# Designing a minibinder against a putative pterin-4-alpha-carbinolamine dehydratase

The target is a putative bacterial pterin-4-alpha-carbinolamine dehydratase.

Target sequence: MSNLTVLSDTELKEALSQLSGWSIQSKKLHRKFEFKSFVKAFGFMTSLALVAESMGHHPEWSNVYNRVTIDLTTHDAGGITSKDVEFARKANDLAS

Starting binder: SLAELRREVERAYETSGDEVDEFADELGIERPRKRAIYESLRRQQREALEAGDFEVTVRPLEN

In silico complex, binder last:
């Protein structure tokens, strides 16, 4: 894994242009996913939990029925890093 | 209703098993660990439902 450095404003803006549905809220990458059913949302969460395990990087997230809310930051770095961007990209891939 | 939601949780549990196992294999996660992660998510969902909550703040499985 490369060095985890907080992304500059320019780097973050560029990453966001490639991350459909993600935004910055409370200085974290933020997205709400909505699925057609709880079954789909739970399957998504299960798969994404495995990604978190594999990366050693875990989101702040919650689930309400068919909706999943995810906030990403790298606590040890004090901000958003490339690891958060990678996680967000994988989340989008799993939701597609 | 609460009964309908419980049935949805059971269906999600049954539907995801094989696909999740294959995905865990692709990621190099041992199946006992995958099972522990899955059961943690299932337990958190059930506990929230029994408490009358429909929102689950998801916690990672501790090592």
């Amino acid at each position: 894994m490369s060095n985890l450095t907080v992304l500059s404003d320019t780097e973050l803006k560029e990453a966001l242009s490639q991350l459909s549905g993600w935004s910055i809220q409370s200085k974290k990458l933020h997205r709400k996913f909505e699925f057609k059913s709880f079954v789909k949302a739970f399957g998504f969460m299960t798969s994404l939990a495995l990604v978190a395990e594999s990366m050693g990087h875990h989101p702040e997230w919650s689930n309400v029925y068919n909706r999943v809310t995810i906030d990403l930051t790298t606590h040890d770095a004090g901000g958003i890093t490339s690891k958060d961007v990678e996680f967000a990209r994988k989340a989008n891939d799993l939701a597609s | 209703s609460l009964a309908e939601l419980r049935r949805e949780v059971e269906r999600a549990y049954e539907t995801s098993g094989d696909e999740v196992d294959e995905f865990a294999d692709e990621l190099g996660i041992e199946r006992p660990r995958k099972r522990a992660i899955y059961e943690s998510l299932r337990r958190q969902q059930r506990e929230a439902l029994e408490a009358g909550d429909f929102e689950v703040t998801v916690r990672p499985l501790e090592n």

Every structure and binding outcome here is a computational prediction, not a measurement.

## Trial 1

Problem: In which direction does F23Y push binding?

Solution: Predicted binding stays about level. On the binder's first helix, Phe23 rests against target Ser47, Leu50, Val51 and Leu94. Tyrosine keeps all but Leu50, so its hydroxyl seems tolerated without benefit. The starting binder remains the template, our best design so far.

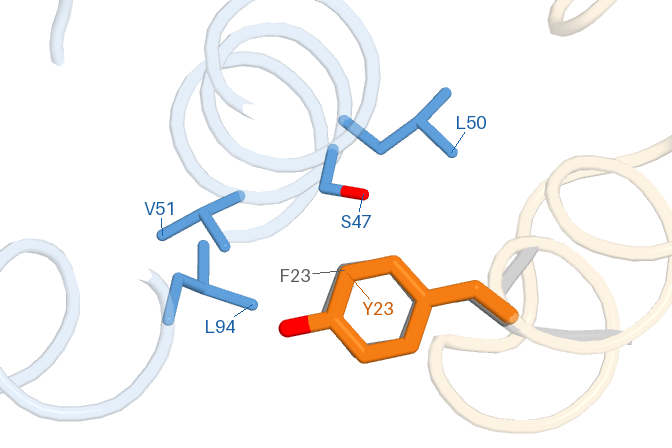
F23Y, with the old side chain gray, the new one orange, and target Ser47, Leu50, Val51 and Leu94 blue. The close-ups each come from a single predicted structure, whose polar contacts are dashed; a bond that most other predictions lack is treated as absent in the text.

## Trial 2

Problem: Should we worry about V56E/V58R, or welcome it?

Solution: Worry: binding is predicted to worsen sharply. The binder's loop residues Val56 and Val58 form backbone hydrogen bonds with target Asn63 and Trp61, respectively. The variant cannot be placed reliably, perhaps because valine suits this extended pairing better than long, charged side chains do.

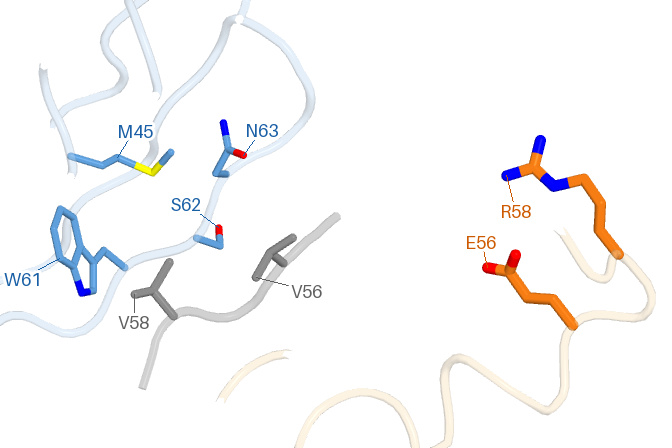
V56E/V58R laid onto the template's pose, beside target Met45, Trp61, Ser62 and Asn63.

## Trial 3

Problem: What is the impact of K34Y on binding strength?

Solution: Computed strength decreases greatly. Lys34, on the binder's second helix, lies against target Leu50. With tyrosine, no dependable binding arrangement emerges; a rigid ring may not fit where flexible lysine does.

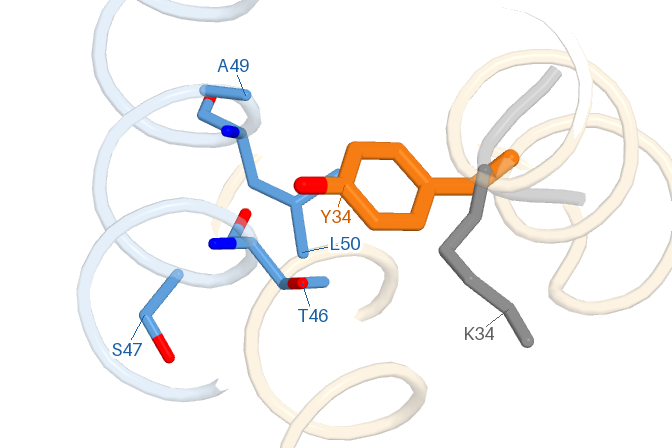
K34Y laid onto the template's pose, beside target Thr46, Ser47, Ala49 and Leu50.

## Trial 4

Problem: If you try S16N/R33M, what do you anticipate?

Solution: A steep decline in predicted binding. Binder Ser16 grazes target Gly43, while binder Arg33 forms a salt bridge with target Glu53. The variant's placement is uncertain. Methionine cannot make that bridge, though either mutation could be responsible.

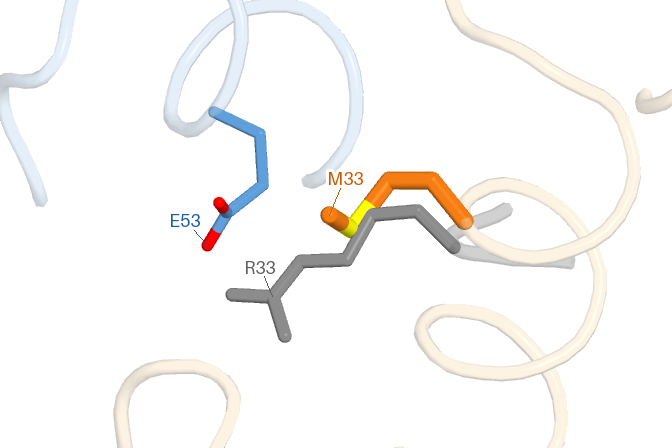
R33M beside target Glu53.

## Trial 5

Problem: A basic question: what does F54E do to affinity?

Solution: It raises predicted affinity greatly, and this variant becomes the template. In the binder's loop, Phe54 only brushes target Asn63, Val64 and Tyr65, and glutamate brushes Asn63 and Val64. These contacts do not explain the gain. Possibly a charged side chain suits an exposed position better than an oily ring.

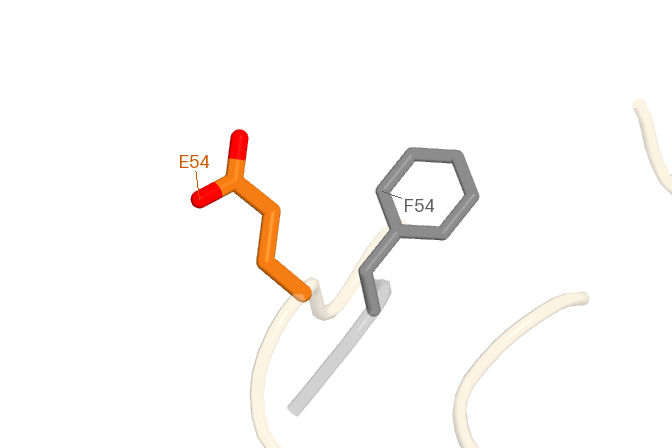
F54E, with no target residue near enough to draw.

## Trial 6

Problem: Which way does T57N move binding?

Solution: Downward, by prediction. Both threonine and asparagine at this binder loop position skim target Trp61 and Ser62, so contacts offer no explanation. Threonine's branching may help keep the backbone extended.

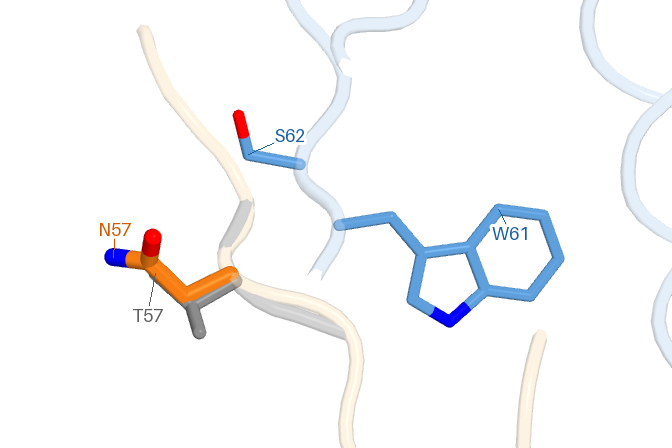
T57N beside target Trp61 and Ser62.

## Trial 7

Problem: Is E54G/V58A cause for concern or for hope?

Solution: Concern: modelled binding is far worse, with no trustworthy placement. The binder gives up the favorable Glu54 and shortens Val58, which leans on target Trp61. A floppier loop and reduced packing could both contribute.

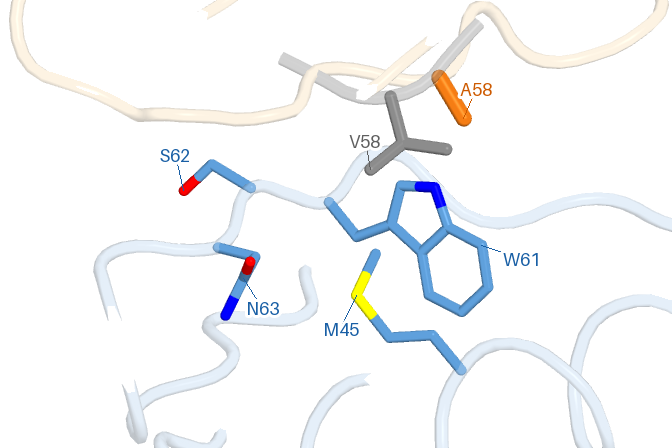
V58A beside target Met45, Trp61, Ser62 and Asn63.

## Trial 8

Problem: Can you identify the impact of V20L/A24W/E55V?

Solution: Predicted binding strength decreases greatly. Binder Val20 meets target Thr46, binder Ala24 grazes target Leu50, and binder Glu55 hydrogen-bonds to target Ser62. The variant has no reliable placement. Added bulk may crowd the first helix's interface, and valine's side chain cannot hydrogen-bond.

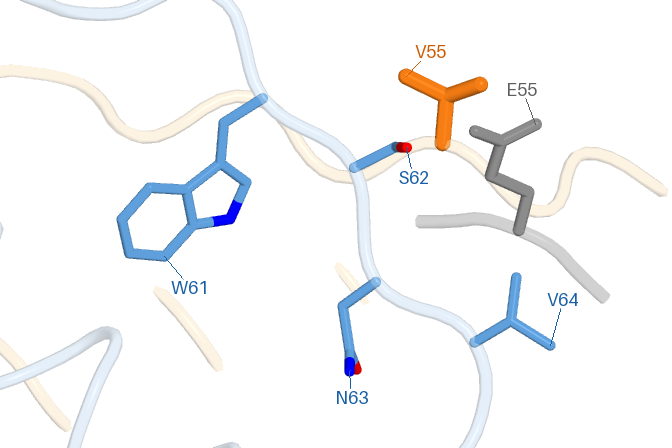
E55V beside target Trp61, Ser62, Asn63 and Val64.

## Trial 9

Problem: What would you expect from L2F/L5M/S16T?

Solution: An improvement in predicted binding, making this the template. Binder position 2 has no lasting target contact before or after. Position 5 shifts from target Phe38 to Tyr65, and position 16 now grazes target Val39 as well as Gly43. Binder Ala12 also gains target Phe38. The first helix may sit more snugly, but no single mutation can claim the credit.

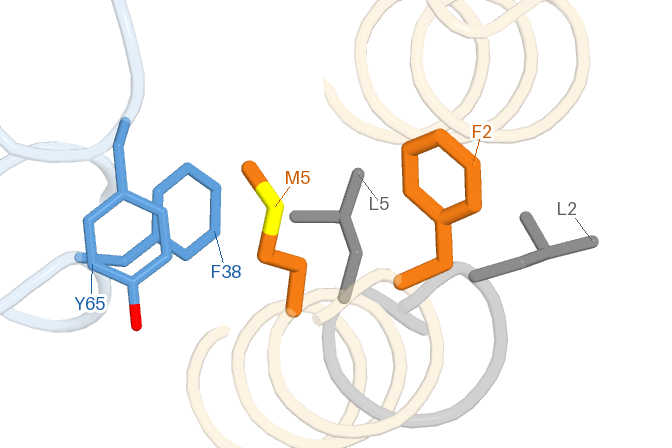
L2F/L5M with target Phe38 and Tyr65.

## Trial 10

Problem: Simply put, what does F23Y/R33E/E55L do to affinity?

Solution: It reduces computed affinity severely. Binder Tyr23 again loses target Leu50, and binder Leu55 keeps target Val64 but forfeits the Ser62 hydrogen bond. Binder Glu33 replaces the salt bridge with a like charge near target Glu53, which also loses contact with binder Ile29. Since F23Y alone is roughly neutral in trial 1, repulsion and the missing hydrogen bond are likelier causes.

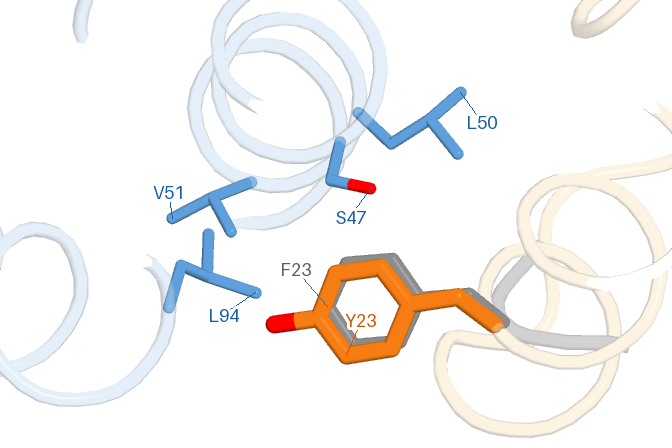
F23Y beside target Ser47, Leu50, Val51 and Leu94.

## Trial 11

Problem: In which direction does R33K push binding?

Solution: Predicted binding goes down. Lysine retains both the packing and the salt bridge with target Glu53, leaving the loss unexplained by contacts. Arginine's longer reach and broader charged group may give better geometry.

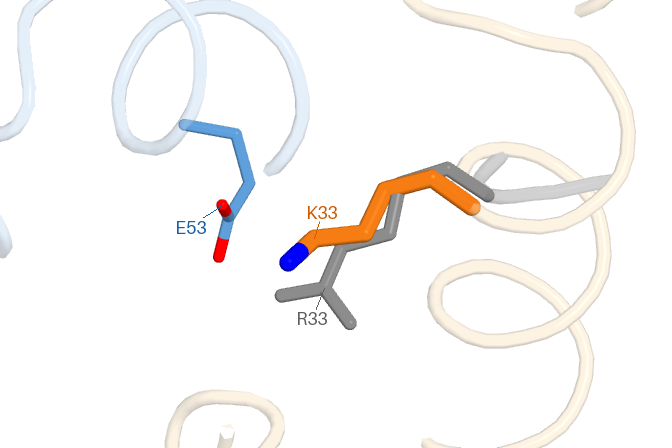
R33K beside target Glu53.

## Trial 12

Problem: Should we worry about F23L/Y38L, or welcome it?

Solution: Welcome it: binding is predicted to improve greatly, and this becomes the template. Binder Leu23 keeps target Ser47 and Leu50 but releases Val51 and Leu94. On the second helix, binder Leu38 keeps target Phe42 but releases Thr46. Meanwhile, binder Thr16 gains target Phe42. Replacing the rings with smaller hydrophobic side chains may let the helices settle better, though neither mutation is tested alone.

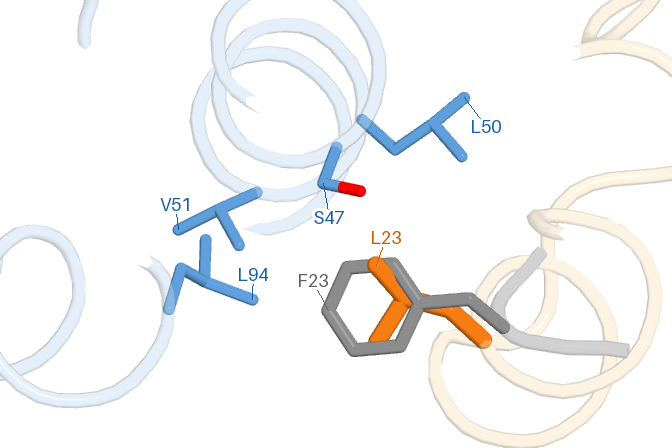
F23L with target Ser47, Leu50, Val51 and Leu94.

## Trial 13

Problem: How does E8I/I29S/E54F affect binding strength?

Solution: Modelled strength falls steeply, and the binder's placement becomes uncertain. The mutations remove binder Glu8, which hydrogen-bonds to target Tyr65, and binder Ile29, which sits between the helices against target Leu50 and Glu53. They also undo the beneficial F54E. Each loss could matter.

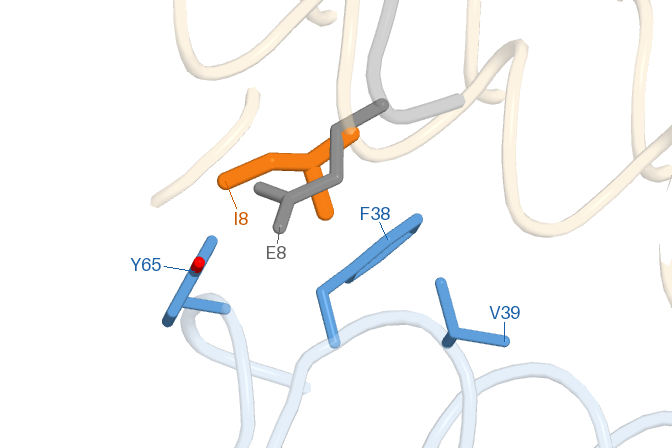
E8I laid onto the template's pose, beside target Phe38, Val39 and Tyr65.

## Trial 14

Problem: If you try V58I, what do you anticipate?

Solution: Essentially no change in predicted binding, so the template keeps valine. Isoleucine preserves the backbone hydrogen bond and packing with target Trp61 while also reaching Met45 and Ser62. Either branched hydrophobic residue appears sufficient.

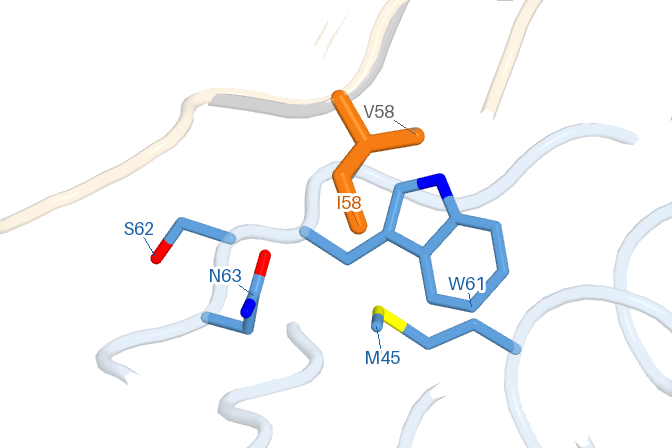
V58I beside target Met45, Trp61, Ser62 and Asn63.

## Trial 15

Problem: Back to basics: what does E8M/A12T/P60S do to affinity?

Solution: It reduces predicted affinity greatly. Binder Met8 trades the hydrogen bond to target Tyr65 for packing against Phe38 and Val39. Binder Thr12 loses target Phe38, while binder Ser60 keeps touching target His58 and adds a hydrogen bond to it. Elsewhere, binder Thr15 loses target Val39 and binder Leu38 gains target Thr46. The first helix may be displaced, but the causes cannot be separated.

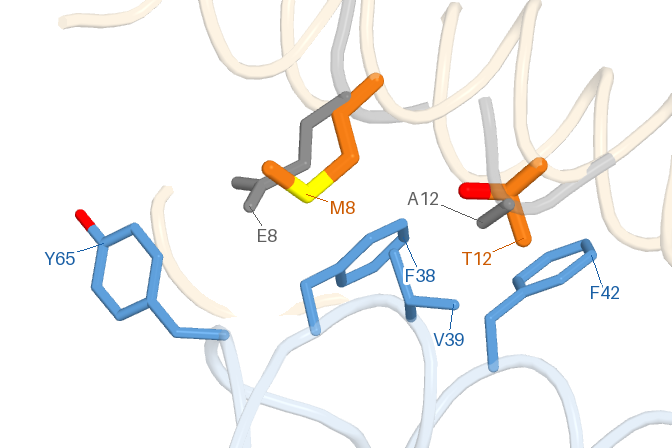
E8M/A12T beside target Phe38, Val39, Phe42 and Tyr65.

## Trial 16

Problem: Which way does T16D/Q45F move binding?

Solution: Far downward, by prediction. Binder Thr16 nestles against target Phe42, Gly43 and Thr46, whereas aspartate holds no stable contact. Binder Phe45 keeps target Phe38 and Phe42 and adds Met45, but touches Asn63 without glutamine's hydrogen bond. Packing shifts elsewhere too, with binder Ala12, Thr15 and Val20 losing contacts and Glu8 and Leu38 gaining them. A charge that resists burial, a bulky ring, or both may unseat the helices.

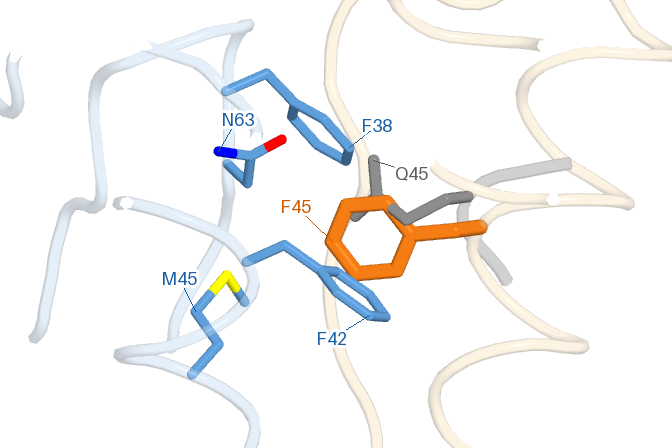
Q45F beside target Phe38, Phe42, Met45 and Asn63.

## What this target wants

The best design comes from trial 12, carries L2F/L5M/S16T/F23L/Y38L/F54E, and is predicted to bind far better than the starting binder.

Final binder: SFAEMRREVERAYETTGDEVDELADELGIERPRKRAILESLRRQQREALEAGDEEVTVRPLEN

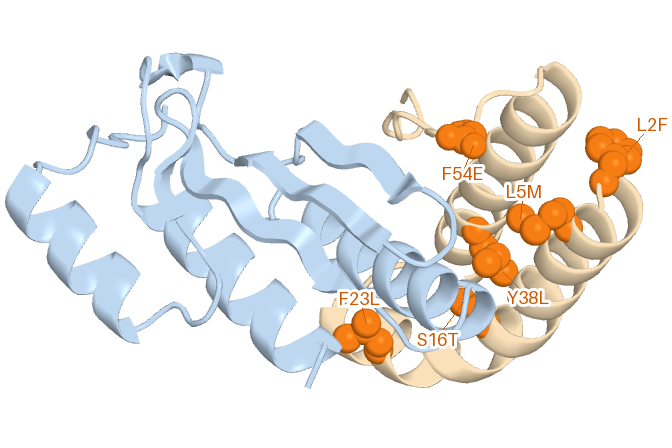
The final complex, with the target pale blue, the binder pale orange, and side chains changed from the start as orange spheres.

The predictions favor compact, mostly aliphatic packing against the target's helical surface. Binder Val9, Ala12 and Thr16 cover the stretch from target Phe38 to Thr46, and binder Leu38 and Leu41 meet target Phe42. Binder Val20, Leu23, Leu27, Ile29, Lys34 and Ile37 surround target Leu50.

They also favor arginine at binder position 33, opposite target Glu53. In the binder's loop, they favor glutamate at 54, threonine at 57, and valine or isoleucine at 58, with the backbone at 56 and 58 bonded to target Asn63 and Trp61. The best design retains hydrogen bonds from binder Glu8, Gln45 and Glu55 to target Tyr65, Asn63 and Ser62, respectively, although none is tested alone.

The predictions discourage tyrosine at binder position 34 and phenylalanine at 54. Less certainly, because the evidence comes from combined mutations, they discourage acidic residues at 16 or 33, charges at 56 and 58, and large rings at 24 or 45. Touching more of the target does not by itself improve predicted binding.